The target was the putative DCC family thiol-disulfide oxidoreductase YuxK from Actinomycetota, possibly one domain of it. The binder was a nanobody. The binding effects and structures described here are all computed predictions; none was measured at the bench.

Target sequence: MIAGRPLLVFDGDCAFCTTWARRGQRWLGLEHVEPWQFLDLDELGLTQDECEQAVQWVTDDGDHCAAEFAVIASLRHAGGVWAVLGSVMALPGIRQLAGVVYRLVAKYRHKLPGGTPACSLPRVDPD

Starting nanobody: QVQLVESGGGLVQAGGSLRLSCAASGITLSTYNDGWYRQAPGKERELVAGIKSKGNKIYYADSVKGRFTISRDNAKNTVYLQMNSLKPEDTAVYYCAALRLLPYLTLYWGQGTQVTVSS

Modelled complex:
């Protein structure tokens, strides 16, 4: 259990992923955002394959979710306007679109620039 | 009171070497995942190298593989980063970090040491 403090887990070998995980951390005020390479995945109930395929959100009671669901969960945790956006993304239709976009971005992530100054919320789109 | 104190940074010419040290007090590094992060101006903090408490599992970022070596001396409670064949793009502030998940997530940072690699 992570002592009541959720954790966002990203792929540290991916410059695009690192850039957006850290920007998201600052924007949403997330206390714990760490690369899977620095973590004991067995203690989190995660595998390396899961973390390489998608970002992971580990809840304070030890459950985890991935991809668009992790993005939604992090937004809802942040509260305020971010939580409204997270709730909108959770709506039927919009969630499925977010999942499609996430998978497209994940497929091409190693071709994406790692330092774009985009002002968008944690998105999985190409720039 | 927990402290991580980095040392060994400085100015070096490209192709040169530096050895960073991180001495810990107030915690036992062998029970933590220990690592080195770096942050160049205008860029995000990134994990450079790590050594996990469980087993002898070591990680290096692709940009430093074969050039940097992380090690830990448990008797001195110190983690090292040997940086060889330094390049100007290695210029950054290097931070020592110690992370443990259980019983609760704890992450300690050093104050950072500047490494500058001139061409």
């Amino acid at each position: 259990m992570i002592a009541g403090r959720p954790l966002l887990v990203f792929d540290g070998d991916c410059a695009f992923c690192t850039t957006w995980a850290r920007r998201g951390q600052r924007w949403l005020g997330l206390e714990h955002v760490e690369p899977w390479q620095f973590l004991d995945l067995d203690e989190l109930g995660l595998t390396q394959d899961e973390c390489e395929q998608a970002v992971q959100w580990v809840t304070d009671d030890g459950d985890h979710c991935a991809a668009e669901f992790a993005v939604i969960a992090s937004l809802r945790h942040a509260g305020g306007v971010w939580a409204v956006l997270g709730s909108v993304m959770a709506l039927p239709g919009i969630r499925q679109l977010a999942g499609v976009v996430y998978r497209l971005v994940a497929k091409y992530r190693h071709k994406l620039p790692g330092g774009t100054p985009a002002c968008s919320l944690p998105r999985v789109d190409p720039d | 009171q927990v402290q991580l104190v980095e040392s060994g940074g400085g100015l070096v010419q490209a192709g040169g070497s530096l050895r960073l040290s991180c001495a810990a007090s107030g915690i036992t590094l062998s029970t933590y995942n220990d690592g080195w992060y770096r942050q160049a101006p205008g860029k995000e903090r990134e994990l450079v190298a790590g050594i996990k408490s469980k087993g002898n599992k070591i990680y290096y970022a692709d940009s430093v593989k074969g050039r940097f070596t992380i090690s830990r001396d448990n008797a001195k409670n110190t983690v090292y980063l040997q940086m060889n064949s330094l390049k100007p793009e290695d210029t950054a502030v290097y931070y020592c970090a110690a992370l443990r998940l259980l019983p609760y997530l704890t992450l300690y940072w050093g104050q950072g040491t500047q490494v500058t690699v001139s061409s």

Residues were numbered sequentially along each chain. In the starting model, the nanobody centered on target F38, which was packed by binder N33 and Y37, framework L47, and A97 and L99 of CDR3. N33 also hydrogen-bonded to D40 and to the backbone of F38. Around this center the target was charged: binder K54 paired with D42 and E43, and E44 with R26. At the far edge, CDR3 residues Y104 and L105 reached the target's A3, I2, L7 and H32. This design was the first baseline, and any mutant that outranked the baseline replaced it.

The first mutant was N33V + Y59K. For the nanobody in complex with the target, it was predicted to be a strongly affinity-reducing change, so the baseline stood. In CDR1, N33 had hydrogen-bonded to D40 and the backbone of F38; in CDR2, Y59 had hydrogen-bonded to D13 and packed on Q37. Neither new side chain was placed reliably. Valine cannot make N33's side-chain hydrogen bonds, which may have contributed, but the two edits were not separated.

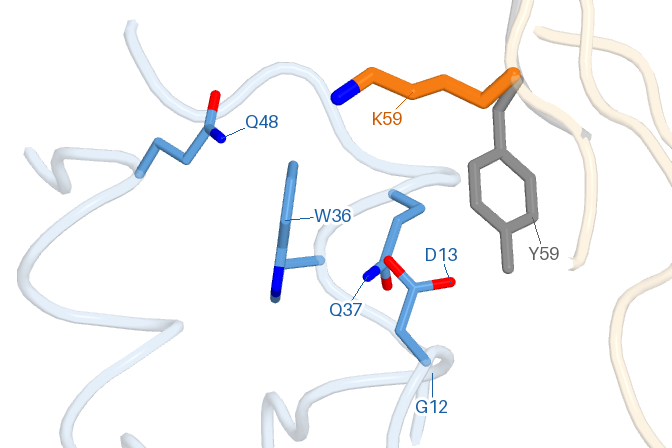
Y59K, with the old side chain in gray, the new one in orange and target residues including D13, W36 and Q37 in blue, the mutant laid onto the earlier pose. Dashes in these pictures mark polar contacts in a single prediction; the text follows the consensus of the predictions, so the two can differ.

Next came Y59H + L105I. The interaction made by this mutant was predicted to gain strength over the baseline, and it became the new baseline. H59 kept the hydrogen bond to D13 and the packing on Q37. In CDR3, I105 held I2, L7 and H32 and added R5, while neighboring L101 gained I2. The fuller apolar contact around I2 probably helped, though the share owed to each edit is unknown.

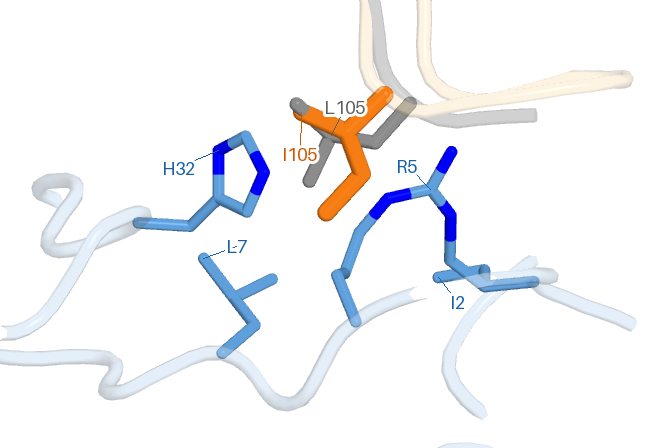
L105I beside target residues I2, R5, L7 and H32.

G35N + L99V was expected to weaken binding severely, and the baseline was kept. G35, in CDR1, had lain close to F38 with little contact, while L99, in CDR3, packed on F38 and L39. Neither replacement had a dependable modelled position, so the contacts could not explain the loss. Valine's smaller apolar side chain may have filled the space by F38 less well, but asparagine's part could not be ruled out.

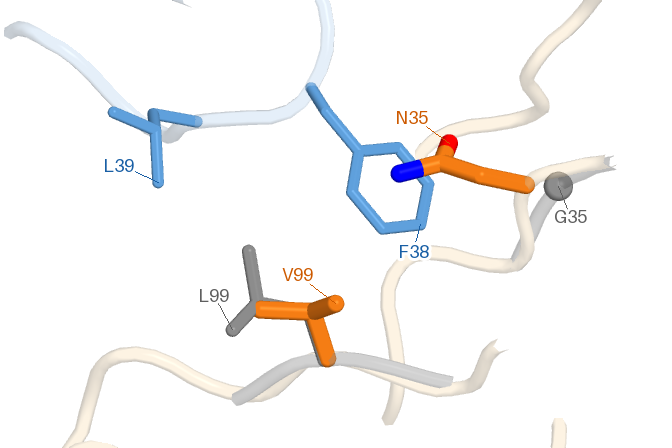
G35N and L99V near target residues F38 and L39, the mutant laid onto the earlier pose.

Y104M changed the CDR3 residue resting on A3. Judged against the baseline, it conferred improved predicted binding and was carried forward. M104 still packed on A3, and the binder's K54 lost its salt bridge with D42. The listed contacts therefore did not account for the gain; a flexible, apolar side chain may simply have suited small, apolar A3 better than tyrosine.

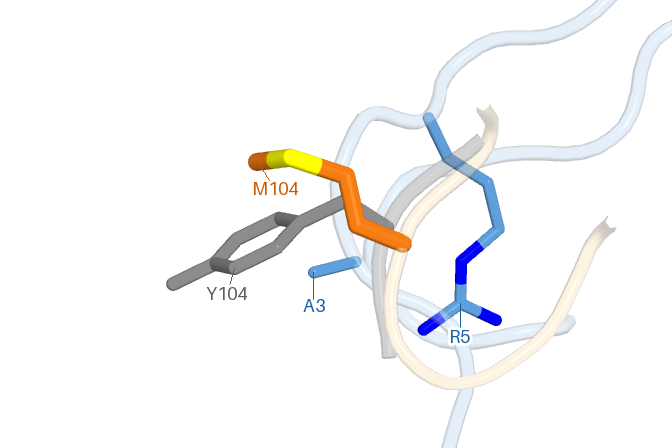
Y104M beside target residues A3 and R5.

L101T followed, also in CDR3. Model output for this mutant was impaired binding to the target, and the baseline stayed. L101 had packed on I2, D40 and L44. T101 hydrogen-bonded to D40 and kept L44, but lost I2. The likely reason is that a smaller, more polar side chain gave up apolar contact that one hydrogen bond did not repay.

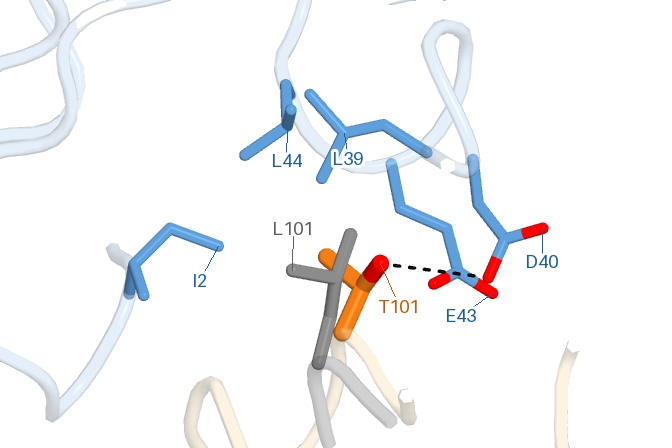
L101T among target residues I2, L39, D40, E43 and L44.

P103R altered a CDR3 position whose backbone had hydrogen-bonded to the backbone of A3. When it was put into the binder, predicted affinity for the target fell, and the edit was dropped. R103 made no lasting contact, and neighboring L102 lost its packing on I2 and E43. K54 regained its salt bridge with D42, yet that did not rescue the mutant. The loss of the contacts along this stretch plausibly outweighed it.

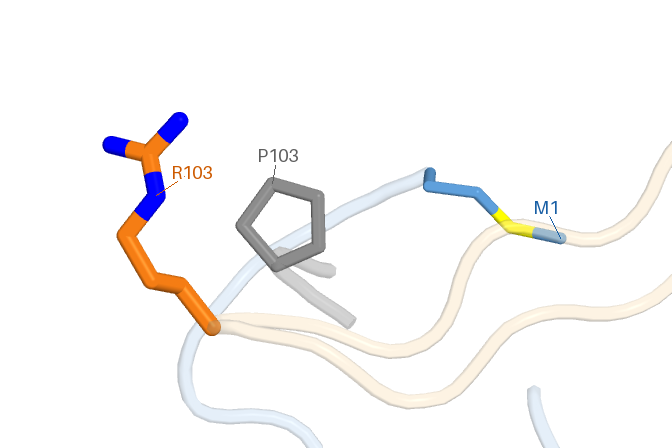
P103R close to target residue M1.

G55Y placed a large aromatic side chain in CDR2, next to K54. For the nanobody in complex with the target, it was predicted to be an affinity-enhancing change, and it was carried forward. Neither G55 nor Y55 held a lasting contact with the target. The recorded gain was next door, where K54 again bridged D42. That may have contributed, but the same bridge had returned in the weaker P103R mutant, so it was not a sufficient explanation.

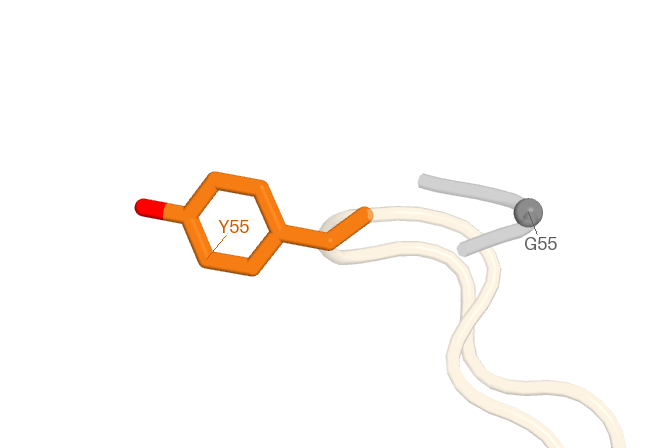
G55Y in CDR2, the old binder laid onto the new pose, with no target residue near enough to be drawn.

I105W returned to CDR3. The interaction made by this mutant was predicted to lose a great deal of strength against the baseline, which stayed. I105 had packed on I2, G4, R5, L7 and H32, with its backbone hydrogen-bonded to that of A3. W105 reached A3, E34 and L39 and hydrogen-bonded to H32, but lost I2, R5 and the backbone bond. Binder L99 also lost E34 and L39. Tryptophan was probably too large to fit without disturbing its neighbors.

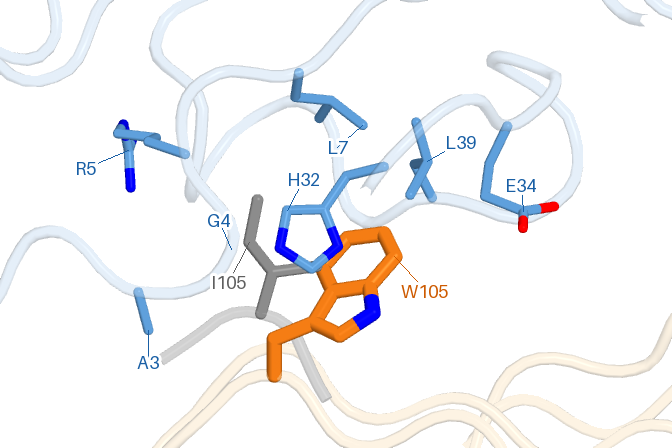
I105W among target residues including A3, L7, H32, E34 and L39.

I105K tested a charge at the same position. It was expected to weaken binding severely, and was not kept. K105 formed a salt bridge with E34 and a hydrogen bond to H32, but the packing on I2, R5 and L7 disappeared, as did the backbone bond to A3. Putting a charged side chain where an apolar one had been buried against I2 and L7 likely cost more than the new bridge returned.

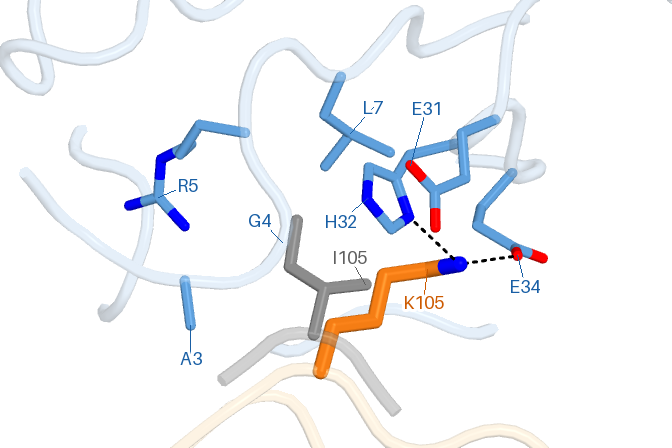
I105K among target residues including A3, L7, E31, H32 and E34.

G50H changed a CDR2 glycine lying close to F38. Judged against the baseline, it conferred greatly diminished predicted binding, so glycine remained. H50 gained packing on Q37 and F38 and a side-chain hydrogen bond to the backbone of Q37. Meanwhile, L47 lost its packing on those same two residues, and L99 lost E34. The added bulk had probably displaced established apolar contacts.

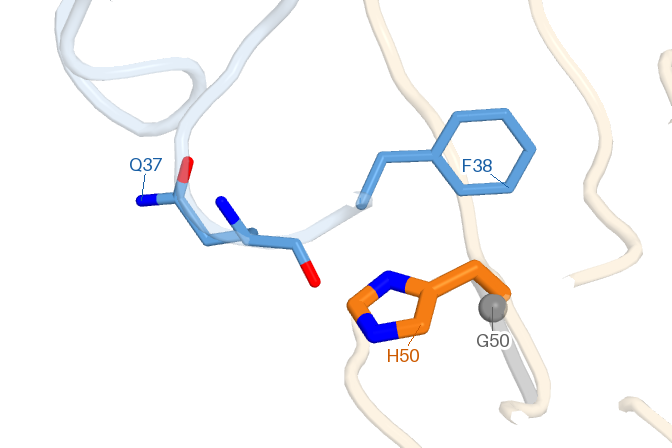
G50H beside target residues Q37 and F38.

A97P + I105F combined two CDR3 edits. Model output was severely impaired binding to the target, leaving the baseline in place. P97 still packed on F38, as A97 had. F105 kept I2, L7 and H32 but lost G4, R5 and the backbone bond to A3; the backbone bond from P103 to A3 went too. Phenylalanine's larger ring may have fitted poorly, but proline's share remained unresolved.

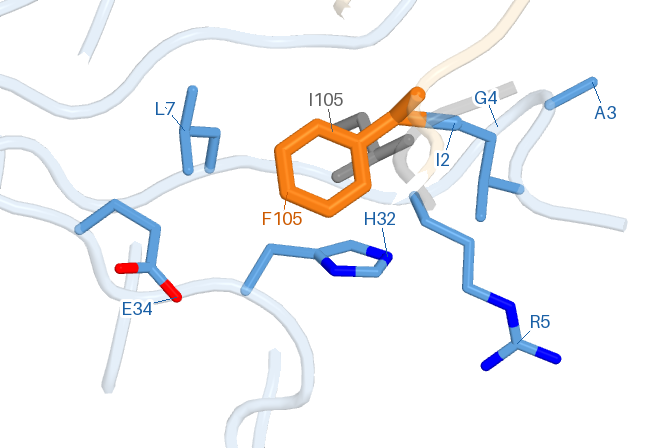
I105F among target residues including I2, A3, L7, H32 and E34.

K57E reversed a charge in CDR2. When it was put into the binder, predicted affinity for the target held about level, and the baseline was retained. Neither K57 nor E57 made a lasting contact with the target, which fits the small effect: a charge far from any partner has little to gain or lose.

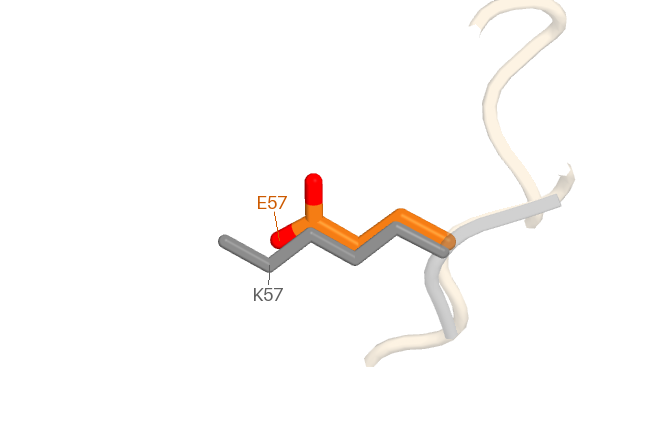
K57E in CDR2, with no target residue near enough to be drawn.

M104G + I105L trimmed one CDR3 side chain and reshaped its neighbor. For the nanobody in complex with the target, it was predicted to be an affinity-reducing change, and it was set aside. G104 no longer held A3. L105 kept L7 and H32 but lost I2, G4, R5 and the backbone bond to A3, while L101 and L102 also left I2. Lost apolar contact probably mattered, though the edits could not be judged separately.

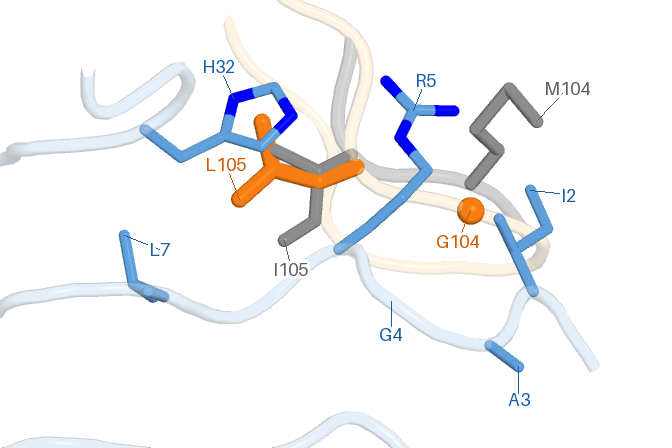
M104G and I105L among target residues I2, A3, G4, R5, L7 and H32.

K52I + I105H paired a CDR2 edit with one in CDR3. The interaction made by this mutant was predicted to lose much of its strength against the baseline, which held. I52 still packed on F38 but lost the side-chain hydrogen bond K52 had made to the backbone of L39. H105 hydrogen-bonded to H32 and E34, yet gave up I2, G4, R5 and L7. Exchanging apolar packing for polar contact was a likely cost, alongside the lost lysine bond.

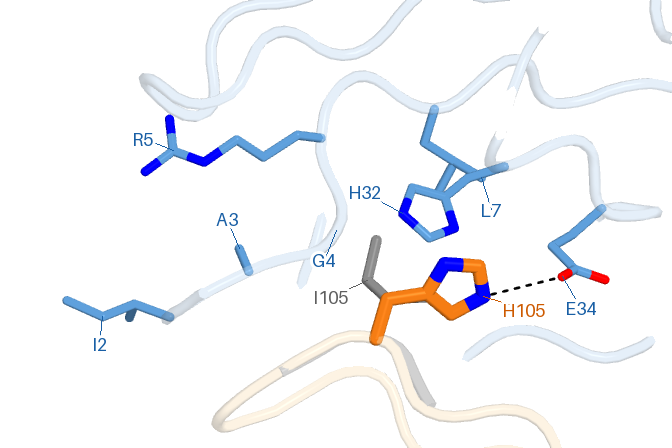
I105H among target residues including I2, A3, L7, H32 and E34.

K57S + L99G was expected to weaken binding severely, and the baseline stood. K57 had made no lasting contact, whereas L99 had packed on E34, F38 and L39. Neither new residue could be placed with confidence. Glycine has no side chain to fill that space, so L99G was the more likely culprit, but the pair was never split.

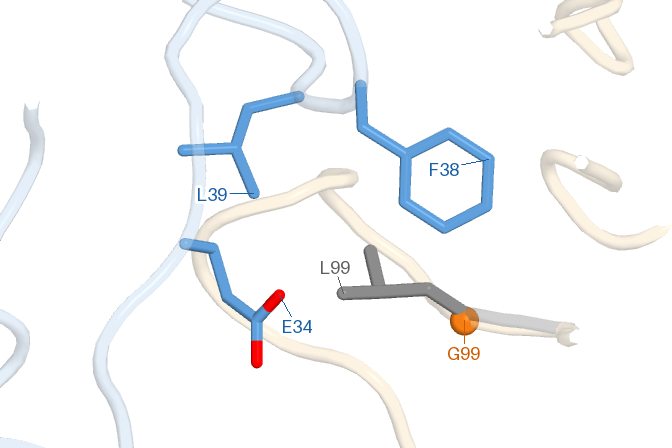
L99G near target residues E34, F38 and L39, the mutant laid onto the earlier pose.

M104G + L107R put glycine at 104 again, with arginine farther along CDR3. Judged against the baseline, it conferred greatly diminished predicted binding and was rejected. G104 scarcely met A3. R107 bridged E34 and hydrogen-bonded to the backbone of E31, but also lay near R22, a like charge. L101 lost I2 and D40, and I105 lost its backbone bond to A3. Repulsion from R22 may have contributed, without being isolated as the cause.

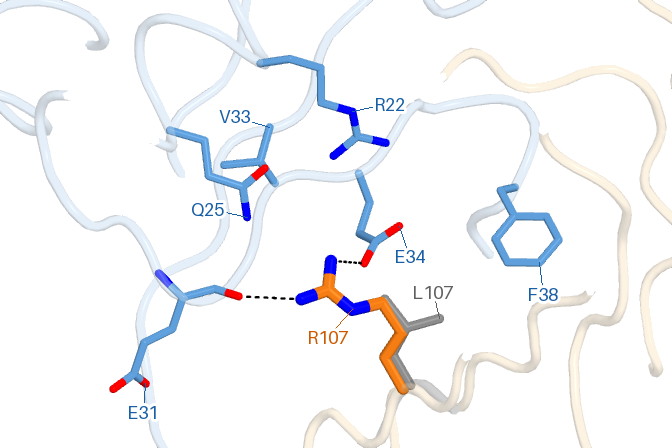
L107R among target residues including R22, E31, E34 and F38.

K52E + L102I joined a CDR2 charge reversal to a CDR3 change of shape. Model output was severely impaired binding to the target, and the baseline was unchanged. K52 had packed on F38 and hydrogen-bonded to the backbone of L39; L102 had packed on I2 and E43. Neither replacement settled into a trustworthy position. A negative charge near acidic D40 may have been unfavorable, but the contacts could not settle the matter.

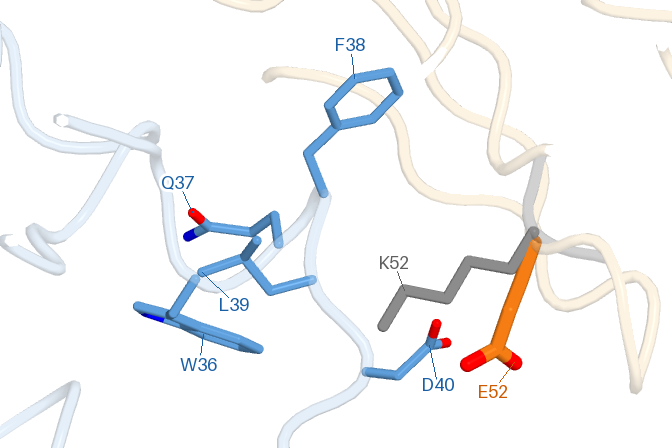
K52E near target residues W36, Q37, F38, L39 and D40, the mutant laid onto the earlier pose.

The overall best design was therefore the baseline carrying Y59H + L105I + Y104M + G55Y. It was predicted to bind far better than the start, with moderate confidence in its modelled interface.

Final nanobody: QVQLVESGGGLVQAGGSLRLSCAASGITLSTYNDGWYRQAPGKERELVAGIKSKYNKIHYADSVKGRFTISRDNAKNTVYLQMNSLKPEDTAVYYCAALRLLPMITLYWGQGTQVTVSS

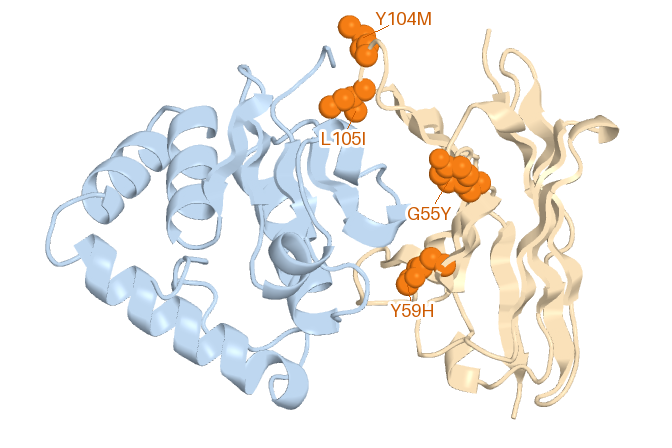
The whole final complex, with the target in pale blue, the binder in pale orange and the side chains that differ from the start as orange spheres.

The predictions favor a binder that keeps an apolar center on F38, through L47, A97 and L99, and an apolar CDR3 edge against I2, A3 and L7. At 105, isoleucine served best: tryptophan and lysine each failed alone, while leucine, phenylalanine and histidine failed in company with other edits. Leucine at 101 was favored over threonine, and proline at 103 over arginine. Methionine at 104 improved on tyrosine; glycine there appeared only in losing pairs. Glycine at 50 should stay small.

Around that apolar core, polar and charged groups need matching partners. K54 suits acidic D42 and E43, E44 suits R23 and R26, and H59 can hydrogen-bond to D13. N33 and K52 are worth keeping for their hydrogen bonds, although their replacements were tested only in pairs. Tyrosine at 55 was favored for reasons the contacts leave open, and position 57 tolerated a charge reversal. What to avoid, on this evidence, is buying a new salt bridge or hydrogen bond with the apolar packing around I2 and L7, or adding bulk that pushes neighbors off F38.